The target was an SCP2 domain-containing protein from Candidatus Lokiarchaeota archaeon.

Target sequence: MEESEKQNLREMFYNTLDDLLKEKKRHPKFNKKLESLNVNVNLTLENIGDYEIIFKNGDYEILENERAEDAKLEITSTFENFFKYSSREINDIVALLTGKLKVKGKRHLFLLLKVGSLLKALPEKEVKNLTS

Starting nanobody, numbered sequentially: QVQLVESGGGLVQAGGSLRLSCAASGITVSAYVMAWYRQDPGKQRALVARILRNGIIEYDDSVKGRFTISRDNAKNTVHLQMNSLKPEDTAVYYCNAKGKTALDEYWGQGTQVTVSS

Predicted starting complex, target first:
Amino acid sequence: MEESEKQNLREMFYNTLDDLLKEKKRHPKFNKKLESLNVNVNLTLENIGDYEIIFKNGDYEILENERAEDAKLEITSTFENFFKYSSREINDIVALLTGKLKVKGKRHLFLLLKVGSLLKALPEKEVKNLTS
Amino acid sequence: QVQLVESGGGLVQAGGSLRLSCAASGITVSAYVMAWYRQDPGKQRALVARILRNGIIEYDDSVKGRFTISRDNAKNTVHLQMNSLKPEDTAVYYCNAKGKTALDEYWGQGTQVTVSS
Repeated sequence: MEESEKQNLREMFYNTLDDLLKEKKRHPKFNKKLESLNVNVNLTLENIGDYEIIFKNGDYEILENERAEDAKLEITSTFENFFKYSSREINDIVALLTGKLKVKGKRHLFLLLKVGSLLKALPEKEVKNLTS
Repeated sequence: QVQLVESGGGLVQAGGSLRLSCAASGITVSAYVMAWYRQDPGKQRALVARILRNGIIEYDDSVKGRFTISRDNAKNTVHLQMNSLKPEDTAVYYCNAKGKTALDEYWGQGTQVTVSS
């Protein structure tokens, strides 16, 4: 894959994730989860790039080509497998057991469940509950 | 043309203070993640402090409580107030601006900070 194609994929992923987290911030239930987090997450998409996601002060920031040295949660996946996880095709437990998400960190299962609810598309039930 | 110009480095005794400044042109500092990095000879640059676009501030553990990063949007500058300086703080300090993508990253020329015992 040429570097220009990788860069386009990295930008597309950034924008998709940012749009998802903006949606979560507007949702009362998921905004409460955002407000409860104080954590840096390293996310590596194999052969695509690295992202650092900062959850702090009820807000978030996504950084391309960045890693926190002391992140409490590290996720590594392929683009395809992360998309399956994010779209709810596979759940957190299946993703871990099959190795489709490779996760590191001291309390990584607890943190993945908590952070993961923000990294996955809204459940169909929650989409129907939104007025917009 | 983007330009980051650091100032405020120098020689100071242990326990002293310095204030580093980074004047930016060609970008708006509030639209970028602004950071200070340090570099020791033969090593990679290491993050010291950063202020995110949304105002979140983070510090390396070794400088927490001693250093303060700030952003002045009106003057388009970023500062690093360095208090209670130690000899191990001796390094070249660089201002960094990182935008939305990895290609939108800029570095200053660096300013030497030397802390004598």

All structures and binding effects described here were computed, and would have to be confirmed by experiment.

## Step 1: L52N, R53T and E58D

With L52N, R53T and E58D in CDR2, predicted binding was much weaker, and the starting design remained the template. Binder L52 had rested against target I54 and E61. Binder R53 had formed a salt bridge with target E61 and hydrogen bonds to Y14 and the I62 backbone, while binder E58 had hydrogen-bonded to target N40. The variant could not be placed reliably, and the loss could not be assigned to any one replacement.

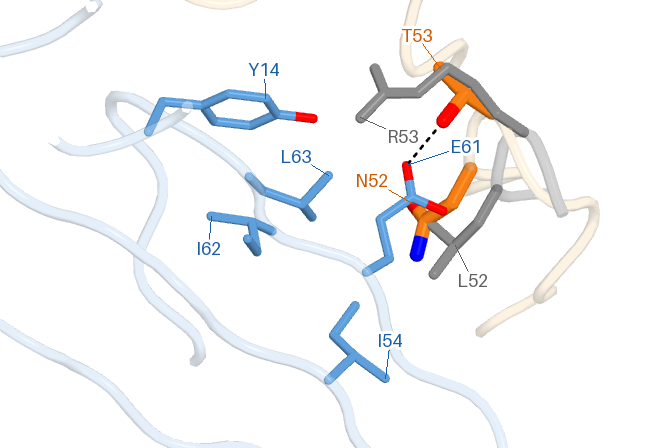
Binder replacements R53T and L52N near target Y14, I54, E61, I62 and L63, with old side chains gray, new ones orange and target residues blue. Only one of the repeated predictions is pictured each time, with dashes for its possible hydrogen bonds; the discussion ignores those that don't recur across predictions.

## Step 2: V33P

V33P, in CDR1, came out behind in the prediction and was dropped. The valine had only grazed target E61 and L63. Proline sat against L63, but binder R53 lost its packing with target E61 and its hydrogen bond to the I62 backbone. Proline's constrained backbone may have disturbed the seating of the neighboring CDR2.

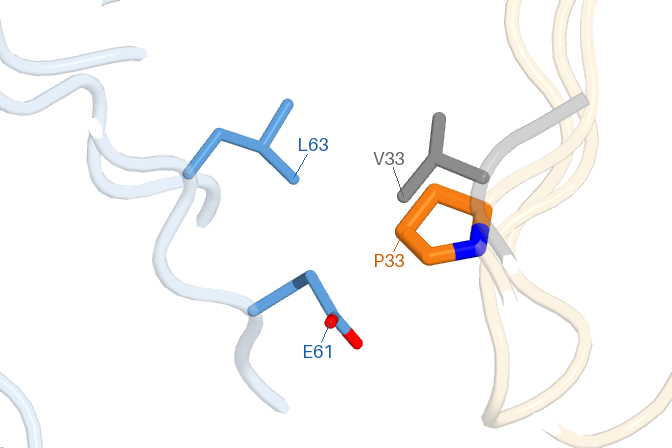
Binder V33P beside target E61 and L63.

## Step 3: R50Y

Replacement R50Y in CDR2 greatly weakened predicted binding and was discarded. The arginine had formed a salt bridge with E52 on a target strand, and the tyrosine variant had no dependable bound arrangement. A neutral ring cannot supply that charge pairing, which may have mattered all the more because binder E58 also lay near target E52.

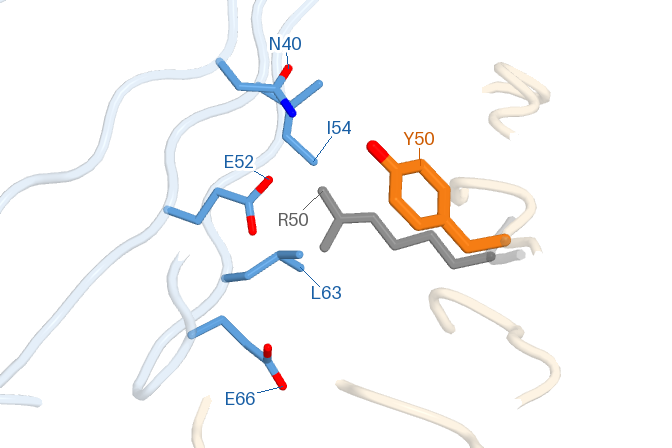
Binder R50Y with target N40, E52, I54, L63 and E66.

## Step 4: R53L, I56R and T101Y

R53L and I56R in CDR2, together with T101Y in CDR3, fell far behind in the prediction, leaving the template unchanged. Leucine could not reproduce the salt bridge and side-chain hydrogen bonds of binder R53. Arginine put a positive charge where binder I56 had touched target K56, whereas binder T101 had only brushed target Q7 and E64. Either CDR2 change was a plausible cause, but neither was isolated, and the modelled complex was too uncertain to interpret.

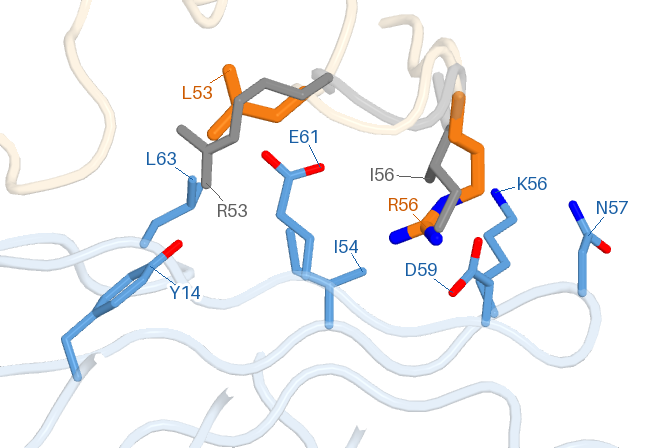
Binder R53L and I56R with target Y14, I54, K56, N57, D59, E61 and L63.

## Step 5: T101D

Predicted binding was stronger with T101D in CDR3, and this variant became the template. Threonine had made marginal contact with target Q7 and E64, and aspartate did likewise with Q7 and N65. Elsewhere, binder N54 came to rest against target E61, and binder I56 against target I54. Hydrogen bonds from binder R53 to target Y14 and binder K100 to target N15 were lost. The aspartate's own contacts did not explain the gain.

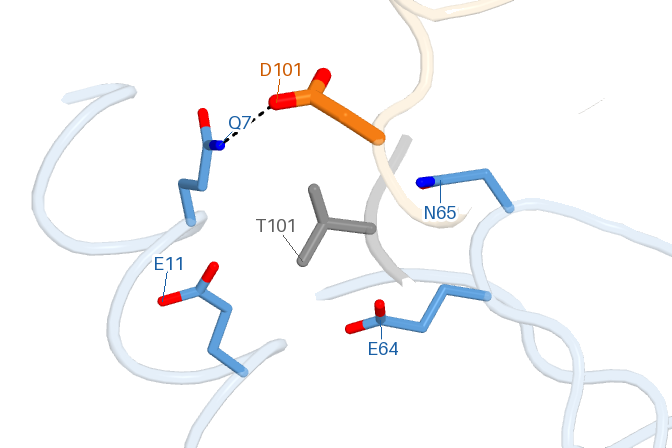
Binder T101D near target Q7, E11, E64 and N65.

## Step 6: I56N

I56N left the design far behind the template in the prediction and was not kept. The CDR2 isoleucine had nestled among target I54, K56 and D59. Asparagine instead touched and hydrogen-bonded to target N57, and the binder shifted. Binder R53 and N54 lost hydrogen bonds along target Y60, E61 and I62, suggesting that nonpolar packing at position 56 had helped hold CDR2 against this strand.

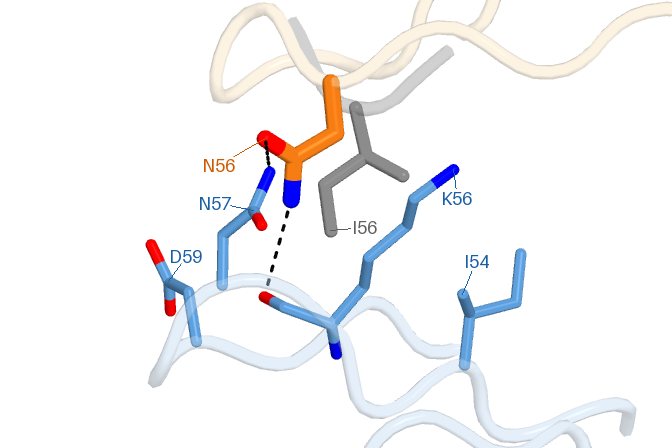
Binder I56N with target I54, K56, N57 and D59.

## Step 7: A102P

A102P in CDR3 left predicted binding essentially unchanged, so the template retained alanine. Both residues lay against N65 in a target loop. The position apparently tolerated proline's rigidity without profiting from it.

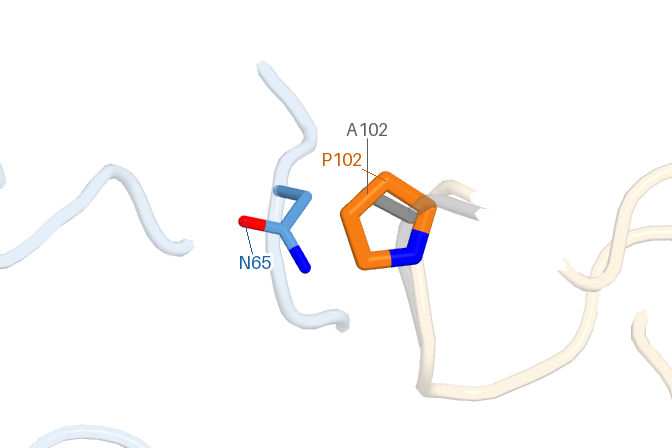
Binder A102P beside target N65.

## Step 8: L52F

With L52F in CDR2, predicted binding was far weaker, and leucine stayed. It had fitted against target I54 and E61, whereas the phenylalanine variant yielded no trustworthy placement. Both side chains are hydrophobic, so the larger, flat ring was probably a poor steric match.

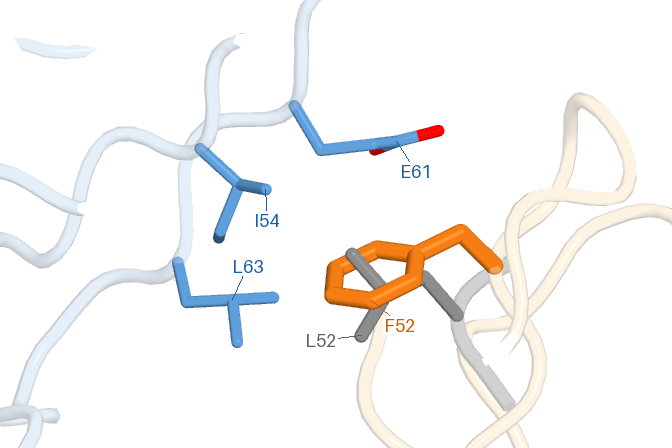
Binder L52F with target I54, E61 and L63.

## Step 9: R50Q, L52A and I57L

The CDR2 combination R50Q, L52A and I57L came out far behind in the prediction and was set aside. Glutamine removed the charge paired with target E52, and alanine removed most of the side chain that had met target I54 and E61. Binder I57 had bonded to target K56 through its backbone, which leucine could in principle also do. No reliable complex emerged, and the individual effects remained unresolved.

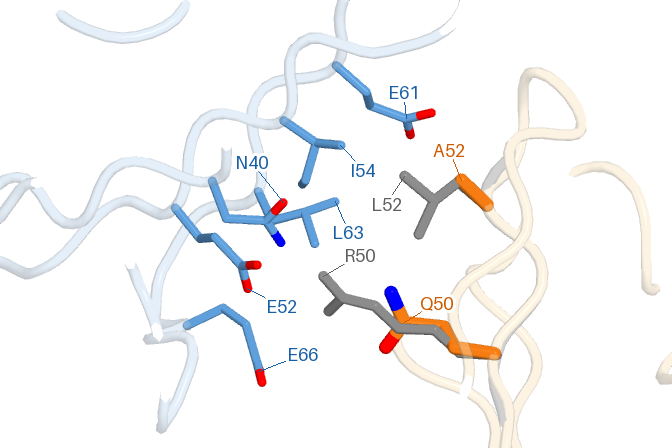
Binder R50Q and L52A, overlaid on the earlier design's pose, with target N40, E52, I54, E61, L63 and E66.

## Step 10: I57V

The CDR2 replacement I57V came out about level in the prediction and was not adopted. Valine preserved the backbone hydrogen bond to target K56, consistent with a position that contributed mainly through its main chain.

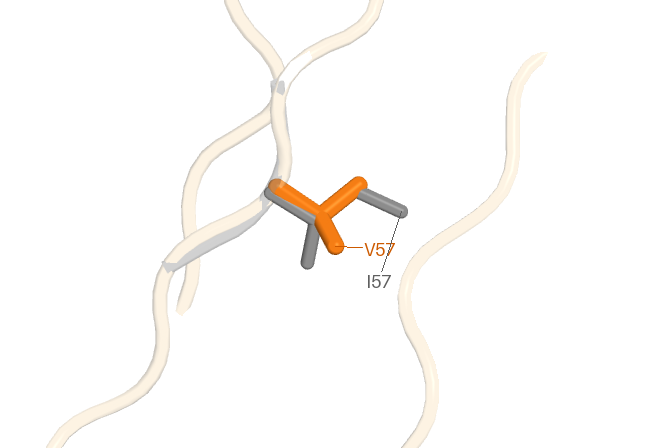
Binder I57V, with no target residue near enough to be drawn.

## Step 11: I56T

I56T made predicted binding much weaker, and the template was retained. The fit of isoleucine against target I54, K56 and D59 gave way to an uncertain binding arrangement. Threonine shares isoleucine's branching but is smaller and polar, so, as with asparagine, the loss of nonpolar surface was a likely cause.

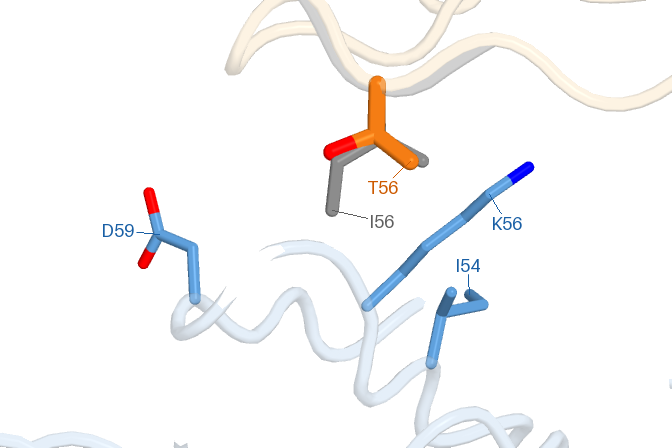
Binder I56T, overlaid on the earlier design's pose, with target I54, K56 and D59.

## Step 12: K100R

K100R in CDR3 came out ahead in the prediction and joined T101D in the template. Lysine had lain against Y14 on a target helix and made a backbone hydrogen bond to target N65. Arginine kept the Y14 contact and, in place of that bond, gained packing and a salt bridge with target E64. Its longer reach and broad charged group may have suited this pairing of aromatic and acidic residues.

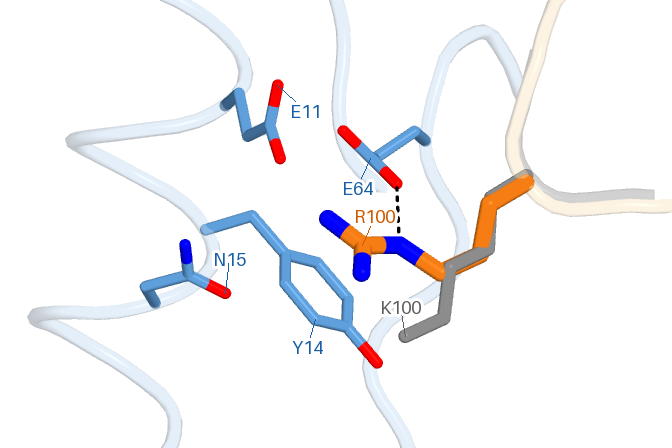
Binder K100R with target E11, Y14, N15 and E64.

## Step 13: D101F, A102H and L103P

Together, D101F, A102H and L103P in CDR3 strengthened predicted binding and formed the next template. Where aspartate had scarcely reached the target, phenylalanine lay against E11, Y14 and E64. Histidine retained alanine's contact with target N65, added packing with R10 and E64, and hydrogen-bonded to E64 through both backbone and side chain. Neither residue at binder position 103 made a persistent contact.

Binder R53 regained its hydrogen bond to target Y14, and binder K98 its bond to the target N65 backbone, although binder R100 lost its salt bridge. The rings plausibly filled space between the target's helix and strand, but no replacement could be credited alone.

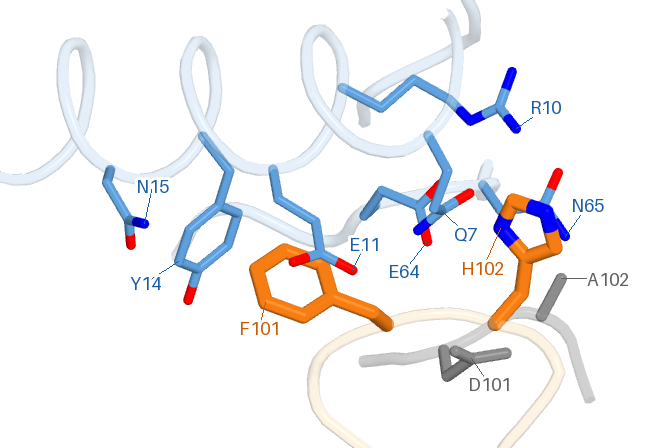
Binder A102H and D101F with target Q7, R10, E11, Y14, N15, E64 and N65.

## Step 14: A31E, E58L and H102A

Predicted binding was weaker with A31E, E58L and H102A, and none was carried forward. Position 31 in CDR1 had no lasting target contact in either form. Leucine at binder position 58 removed a like-charge approach to target E52 and touched I54, but gave up the hydrogen bond to N40. Alanine at binder position 102 kept only the backbone bond to target E64. The loss of histidine's contacts may have contributed, though it was not tested separately.

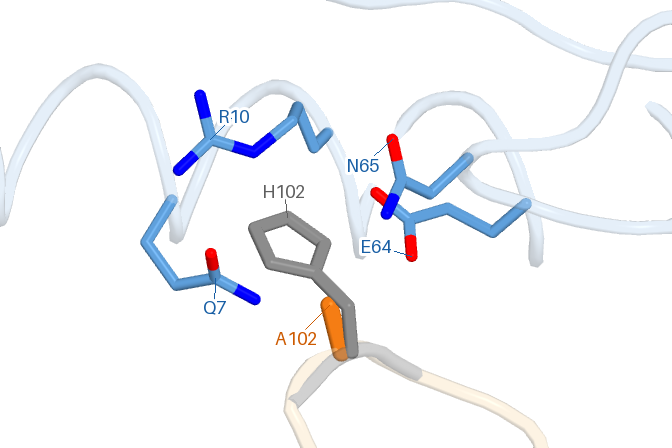
Binder H102A with target Q7, R10, E64 and N65.

## Step 15: I56F

I56F came out behind in the prediction, so isoleucine was retained. Phenylalanine preserved the contacts with target I54, K56 and D59 and also reached Y60. It fared better than asparagine or threonine had, suggesting that hydrophobicity helped here but that shape mattered too.

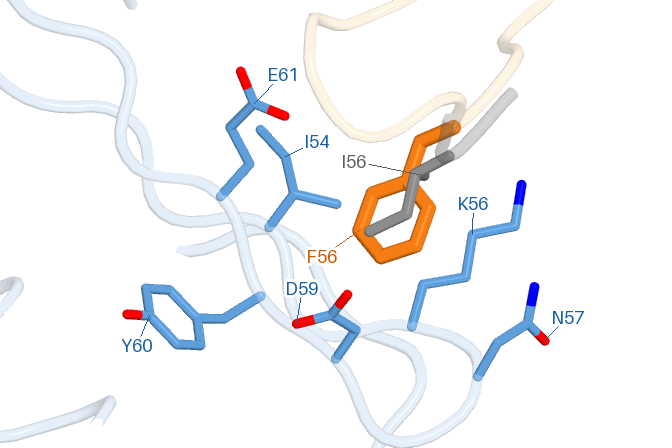
Binder I56F with target I54, K56, N57, D59, Y60 and E61.

## Final design and target preferences

The best design was the template from step 13, which carried K100R, T101F, A102H and L103P relative to the start. It came out far ahead of the starting nanobody in the prediction, with a confidently modelled interface.

Final sequence: QVQLVESGGGLVQAGGSLRLSCAASGITVSAYVMAWYRQDPGKQRALVARILRNGIIEYDDSVKGRFTISRDNAKNTVHLQMNSLKPEDTAVYYCNAKGRFHPDEYWGQGTQVTVSS

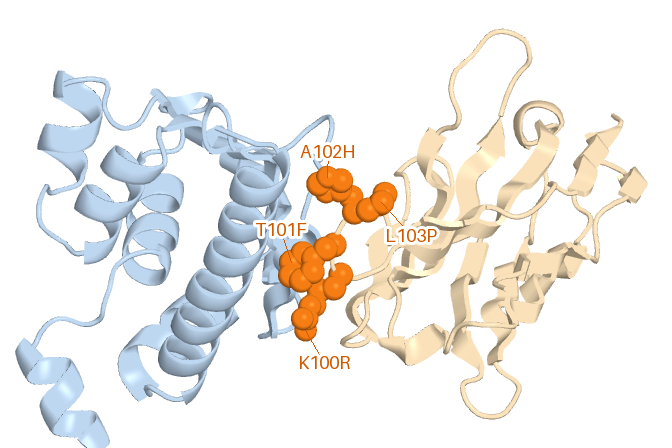
The final complex, with the target pale blue, the binder pale orange and side chains that differ from the start as orange spheres.

The predictions favored preserving CDR2 against the target's strands. Binder R50 and R53 supplied positive charges for target E52 and E61, while binder L52 and I56 provided medium-sized aliphatic side chains around target I54. Hydrogen bonds from binder N54, I57 and E58 completed this surface, with valine also tolerated at position 57.

In CDR3, the favored design retained K98 opposite target E66 and placed arginine at position 100 against target Y14. It combined these with an aromatic ring at 101 and a hydrogen-bonding ring at 102, between the target helix and E64–N65. The predictions argued against proline at binder position 33, tyrosine at 50, phenylalanine at 52 or 56, and small polar residues at 56. Combinations that removed R53 also fared poorly, although its contribution was never isolated.